# Shaping a minibinder against a Crp/Fnr family regulator

The target is a Crp/Fnr family transcriptional regulator from Rubinisphaera, possibly just one domain of it. Its site is largely helical, mixing hydrophobic and charged side chains, with strands and loops alongside. The binder has 63 residues and three helices.

Target sequence: MYECETNVANCPIFRDMSEQEREAVFQLCEIREFRRGVSVLIEGNDHPHGVWTIRSGHCEVVHQSPEVGEKQVNFLHSGAIFGEISFFDPRPHSATVRVVEPAELLFFPTEALTELQESQPRAAQQFILNMGRIMAQKLRRIDARLLAEMVVTAGLPSSR

Starting binder: MRRADPETVRRQSAAQEAILERLLEIARTGDAGRFAAEFREARDAIQARPGVSPEDFDRFYEA

Structure prediction before any mutation:
Amino acid sequence: MYECETNVANCPIFRDMSEQEREAVFQLCEIREFRRGVSVLIEGNDHPHGVWTIRSGHCEVVHQSPEVGEKQVNFLHSGAIFGEISFFDPRPHSATVRVVEPAELLFFPTEALTELQESQPRAAQQFILNMGRIMAQKLRRIDARLLAEMVVTAGLPSSR
Amino acid sequence: MRRADPETVRRQSAAQEAILERLLEIARTGDAGRFAAEFREARDAIQARPGVSPEDFDRFYEA
């Protein structure tokens, strides 16, 4: 769907916020534009941490495997969020996120959360809940992918 | 040659949903530090499962 692309208020980071709360979060965001081929996150780098939202355009997520080289592990559309895990658990990035067509991204830096908690504590609480929903969904997907690989490797009937 | 029997799948699905419910409970409090700690525990529990390749997990984790 293109809801985030057509109206930034529909981006998942703003879910269940009032207009005032959305504005408080948005004012702390940086708007970044990227041309095709630019890496937003680079595997192994310990960049400044923050939450990225794809407002328009598309990104691919790639990982370097010793056996096969670069492998695409995901494709991210408008409305997708990335960097949220390292926002709460800072560590070198485990994958590269690269723009595959011209994109506009919103960046909410880690440092902005403290400022939001002071100026608009209800927006900060909702932001954390919105990130929690997204991160929980990612864990569900990781778990499902890992279970699916177990079933495929066994080559046996499964409960599906 | 791993095999996912129905009982194992059912047990893992129930455990996953319990983890997700707890993460959301904590997220609603607005306590970012506690949420981050609980998220890391959930991540570690998935990674510790028998048959999970560190490379496969890392590949999916940031994606």

Every structure and outcome here is a model's prediction, and none comes from an experiment. Each variant is made from the working design, the best so far, and compared with it.

## The helical face and the binder's C-terminus

Problem: Does A27V give the target a stronger partner than the working design?

Solution: No, a far weaker one is predicted. A27, in helix 1, rests against target I128 and L129. Valine also reaches target G132, but binder R28 loses its contact with L129. The extra bulk probably crowds closely fitted helices.

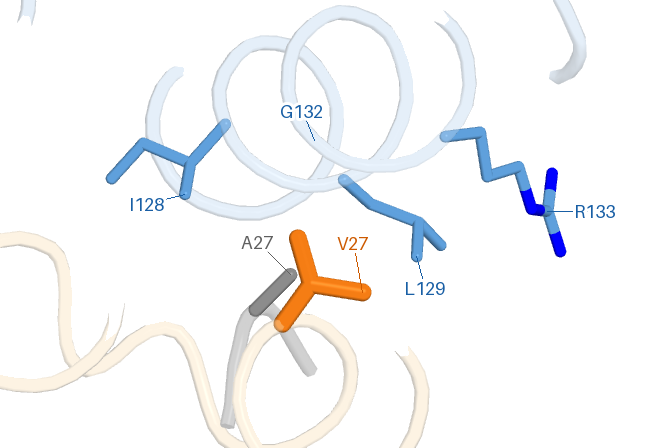
A27V near target I128, L129 and G132, with the old side chain gray, the new one orange and the target's residues blue. The close-ups each come from a single predicted structure, whose polar contacts are dashed; the text counts only contacts that most of the models share.

Problem: Would A32S with R49L be preferred for engaging the target?

Solution: No, the working design is predicted to bind better. Serine keeps helix 2 against target I128, though it brings a polar group to a hydrophobic neighbor. Leucine at loop position 49 gives up a salt bridge to target D143. Either could be costly.

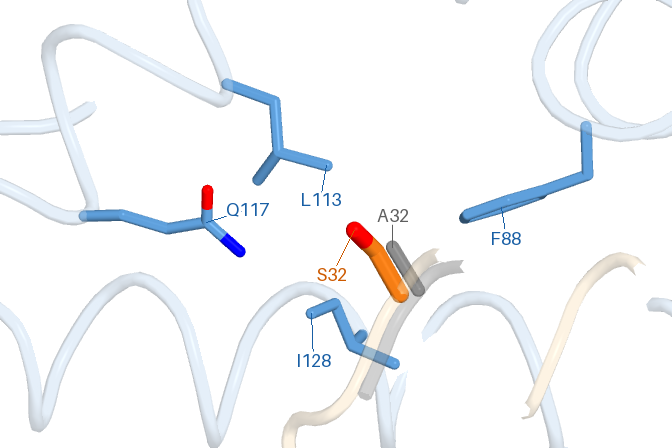
A32S with target F88, L113, Q117 and I128.

Problem: Does A63S leave the target bound more firmly?

Solution: No, about as firmly, by prediction. The terminal residue stops packing against target N74 but keeps its backbone hydrogen bond there, which needs no particular side chain.

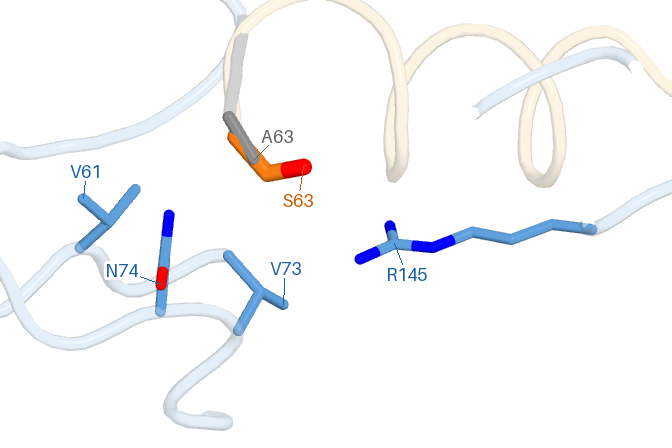
A63S with target V73, N74 and R145.

Problem: Do R3Y, E62H and A63W together make a stronger partner?

Solution: No, an equivalent one is predicted. Tyrosine settles against target A154, and histidine preserves the hydrogen bond from helix 3 to target S94. Tryptophan loses the bond to target N74 and only grazes the surface, so its bulk finds little use.

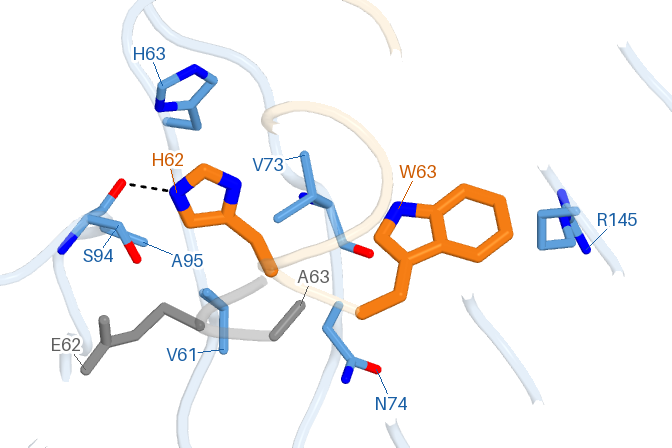
E62H and A63W with target H63, V73, N74 and S94.

Problem: Would A27T be preferred over the working design?

Solution: No, the working design is expected to bind far better. Threonine keeps target L129 and reaches G132 but leaves I128, and binder R28 again loses L129. Threonine and valine both branch close to the backbone, suggesting that shape matters here more than polarity.

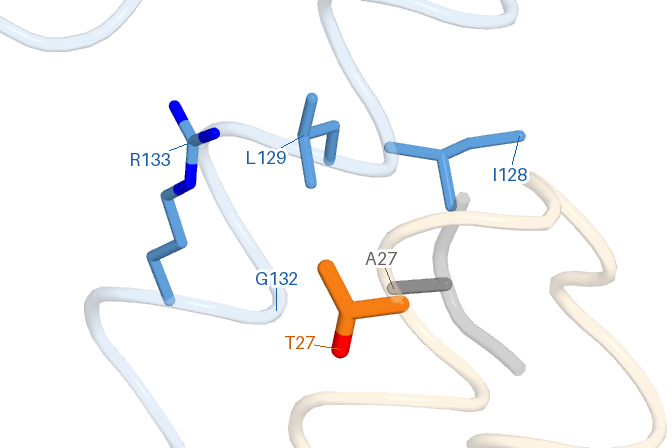
A27T with target I128, L129 and G132.

Problem: Is the target held more firmly with L24Q and A63L?

Solution: No, less firmly in the model. L24, in helix 1, lies against target R133, whereas polar glutamine only brushes it. Leucine 63 moves its backbone hydrogen bond from target N74 to K138. Since position 63 tolerates other changes, L24Q is the likelier cause.

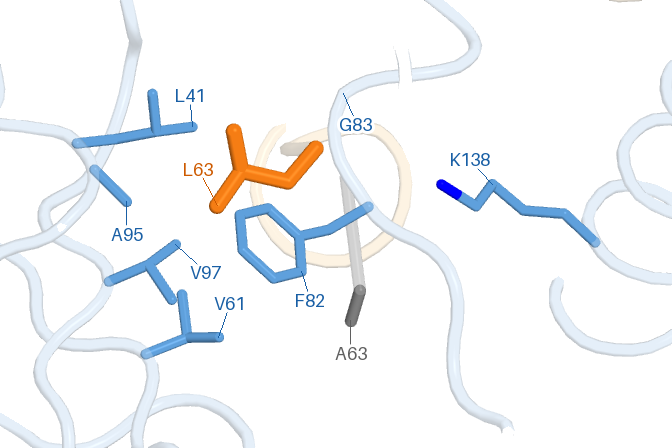
A63L near target V61, A95 and K138, with the old binder laid onto the new pose.

## Helix 1 and the edges of the interface

Problem: Does S13T give the target a stronger partner?

Solution: No, a comparable one is predicted. Neither small hydroxyl side chain makes a lasting target contact from this spot in helix 1.

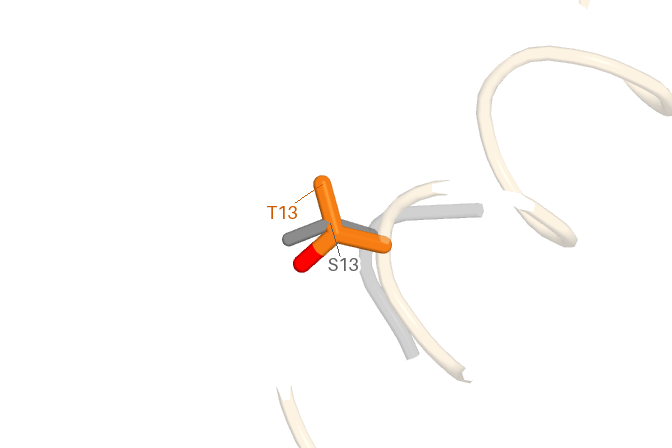
S13T, with no target residue close enough to draw.

Problem: Would a variant with L24R, R28A and A36Q be preferred?

Solution: No, the working design is predicted to bind far better. Arginine 24 loses the packing on target R133 and brings a like charge near it. Alanine 28 keeps the backbone bond to target Q125 but loses L129. In helix 2, glutamine 36 adds a hydrogen bond to the backbone of target F88. Lost helix 1 packing plausibly outweighs that gain.

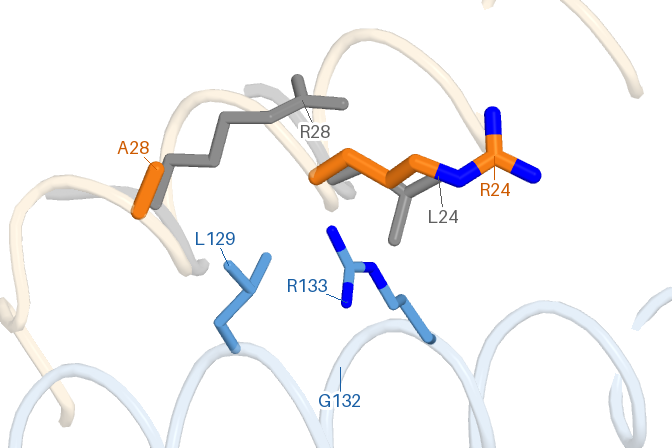
L24R and R28A with target L129, G132 and R133.

Problem: Does M1V tighten the hold on the target?

Solution: No, the computed hold is about the same. Neither residue at the binder's N-terminus touches the target consistently.

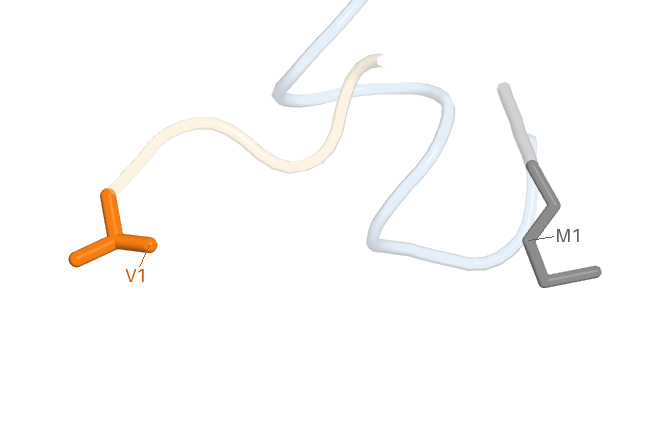
M1V, with the old binder laid onto the new pose and no target residue close enough to draw.

## Helix 3 and the charged patches

Problem: Does D56E make a stronger partner?

Solution: No, an equivalent one is predicted. Lengthening this helix 3 side chain still leaves a negative charge beside the negative target E149.

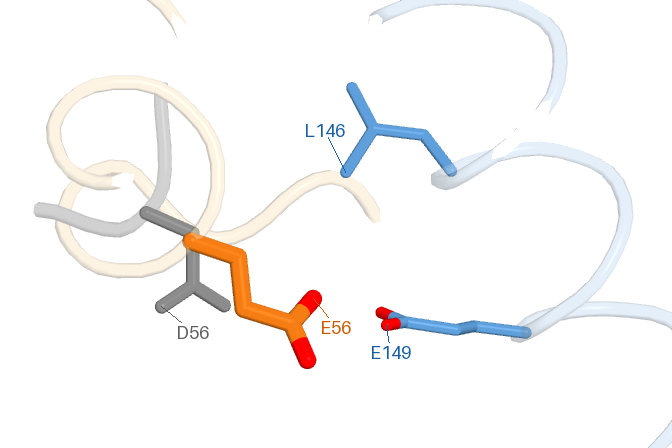
D56E with target L146 and E149.

Problem: Would R40H with E62L be preferred?

Solution: No, neither design is predicted to bind better. Histidine, in helix 2, packs against target D89 as arginine does. Leucine gives up the hydrogen bond to target S94 but packs there and on target H63, so that bond appears dispensable.

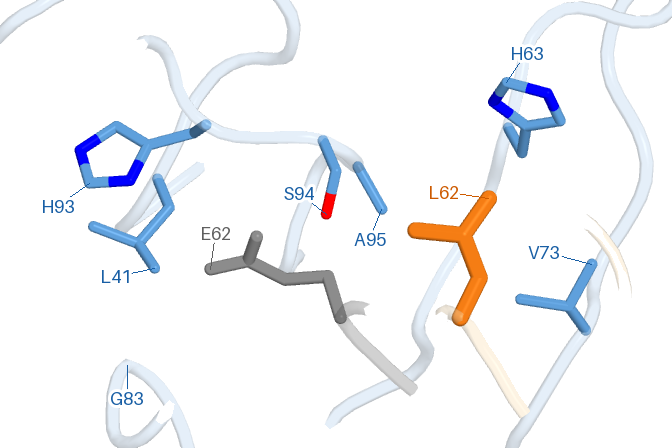
E62L with target H63, H93, S94 and A95.

Problem: Do Q16L and A45S leave the target bound more firmly?

Solution: Yes, more firmly by prediction, and this becomes the working design. Leucine, in helix 1, drops glutamine's packing and hydrogen bond with target R140 but stays against D143. Position 45, in helix 2, has no stable target contact either way. Binder L24 and F35 gain target G132 and I128 respectively, hinting at closer seating that cannot be credited to either mutation alone.

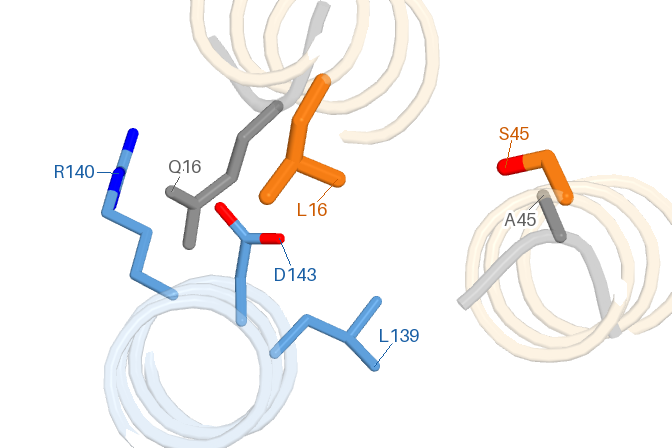
Q16L and A45S with target L139, R140 and D143.

## The N-terminal loop and the turn between helices 1 and 2

Problem: Does R2E give the target a stronger partner?

Solution: No, a similar one is predicted. Arginine has no regular contact and glutamate merely skims target M150 and A154, so the reversed charge has little to act on.

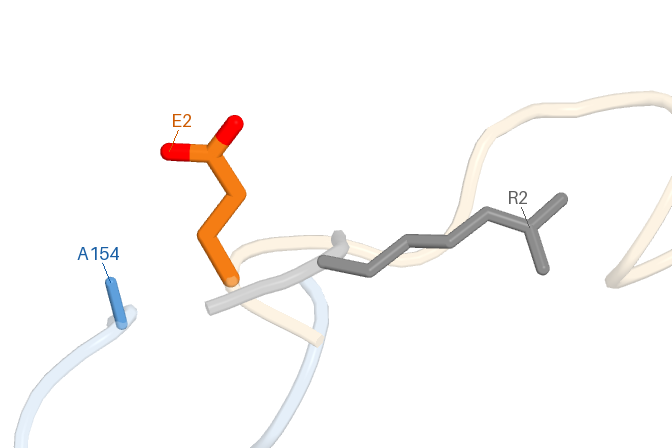
R2E with target A154.

Problem: Would R28Q, T29N and A36I together be preferred?

Solution: No, the working design is expected to bind better. Position 28 keeps target Q125 and L129, position 29 still only grazes Q125, and isoleucine 36 adds target D89 to its F88 contact. These contacts don't explain the decline. Elsewhere, binder F35 loses target I128 and binder I46 loses L139, which may reflect poorer seating of helix 2.

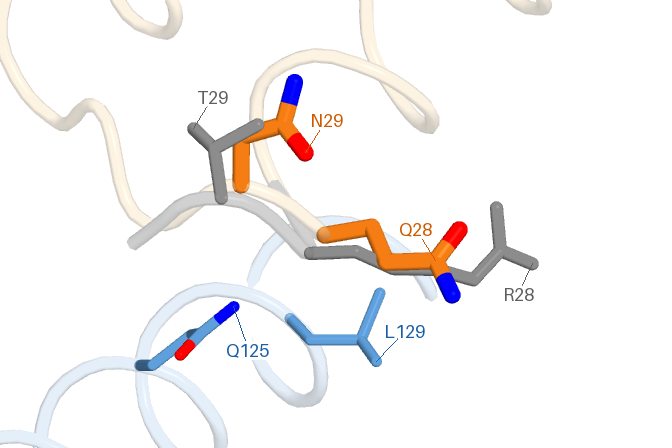
R28Q and T29N with target Q125 and L129.

Problem: Is the target bound more firmly with A4V?

Solution: Yes, more firmly in the model, and the mutation is carried forward. Alanine in the N-terminal loop hardly reaches target M150, while valine packs against it, a natural hydrophobic pairing. A like-charge approach between binder E55 and target E67 also disappears, which may help.

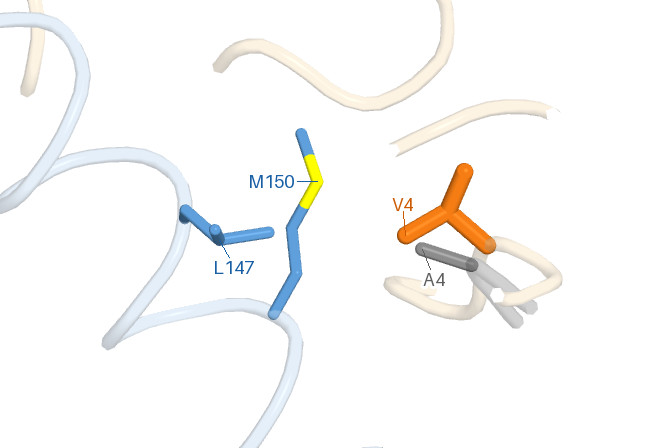
A4V with target L147 and M150.

## The faces of helices 2 and 3

Problem: Do A36P and E62D make a stronger partner?

Solution: No, a weaker one is predicted. E62 only skims target S94 in the current working design, and aspartate forms hydrogen bonds there. Proline still meets target F88, but binder R40 loses its bond to that residue's backbone. Proline may distort helix 2, though the pair leaves this unproven.

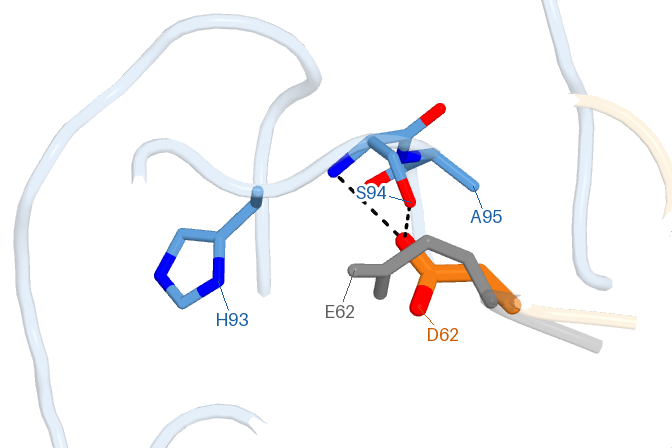
E62D with target H93, S94 and A95.

Problem: Would A63S be preferred over the current working design?

Solution: No, neither is predicted to bind better. Alanine now sits loosely, while serine packs on target V73 and makes a backbone hydrogen bond to K138. New contacts at this terminus seem to count for little.

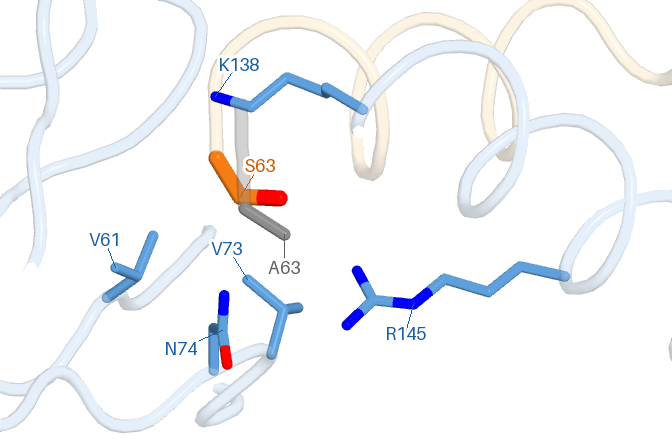
A63S with target V73, N74 and K138.

Problem: Does F60L leave the target bound more firmly?

Solution: No, about as firmly, by prediction. Leucine, in helix 3, covers the same target I142, R145 and L146 as phenylalanine, so this patch apparently needs no aromatic ring.

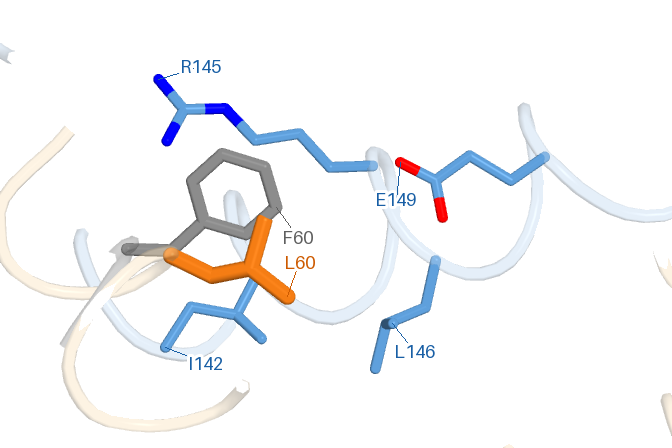
F60L with target I142, R145 and L146.

Problem: Do V9A, G33R and F60L together give the target a stronger partner?

Solution: Yes, a stronger one is predicted, and all three are kept. Alanine loosens helix 1's contact with target L147, position 33 has no steady target contact before or after, and leucine 60 holds the same patch. Binder S13 gains a hydrogen bond to target D143, and binder R40 a salt bridge to target D89. F60L alone is neutral, so the gain probably involves the other mutations; replacing flexible glycine might steady helix 2.

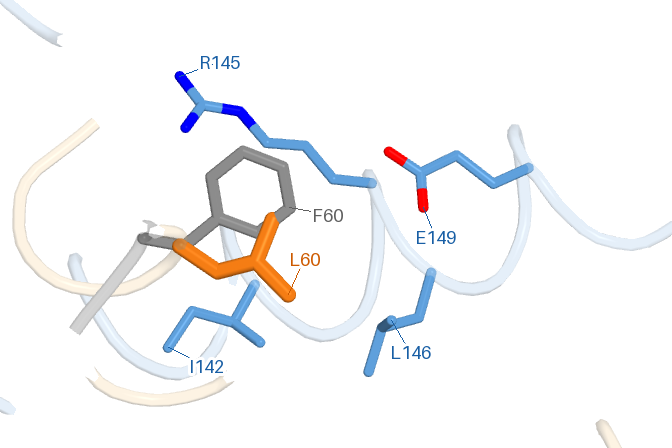
F60L with target I142, R145, L146 and E149.

## What this target wants

The best design carries A4V, V9A, Q16L, G33R, A45S and F60L. It is predicted to bind far better than the start, with a confidently modelled interface.

Final binder: MRRVDPETARRQSAALEAILERLLEIARTGDARRFAAEFREARDSIQARPGVSPEDFDRLYEA

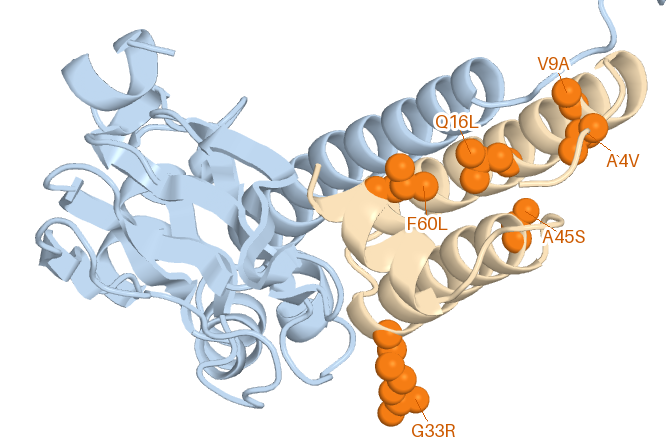
The final complex, with the target pale blue, the binder pale orange and side chains that differ from the start as orange spheres.

The predictions favor a hydrophobic core. Binder L20, L24, A27, F35 and F39 line the target helix from I128 to R140, and binder I46, F57, L60 and Y61 gather around target I142. Phenylalanine and leucine both suit position 60. Valine at position 4 reaches target M150, and leucine at 16 is favored alongside S45.

Around that core, the modelled salt bridges pair binder E17 with target R140, binder R40 and R43 with target D89, binder R49 with target D143, and binder D58 with target R91. Most are not tested individually.

Above all, the predictions favor keeping alanine at 27 and avoiding branched residues there. More tentatively, because the evidence comes from combined mutations, they disfavor polar residues at 24 and replacing R28, A32, A36 or R49. The outermost residues, 1, 2 and 63, tolerate change but show no predicted benefit from it.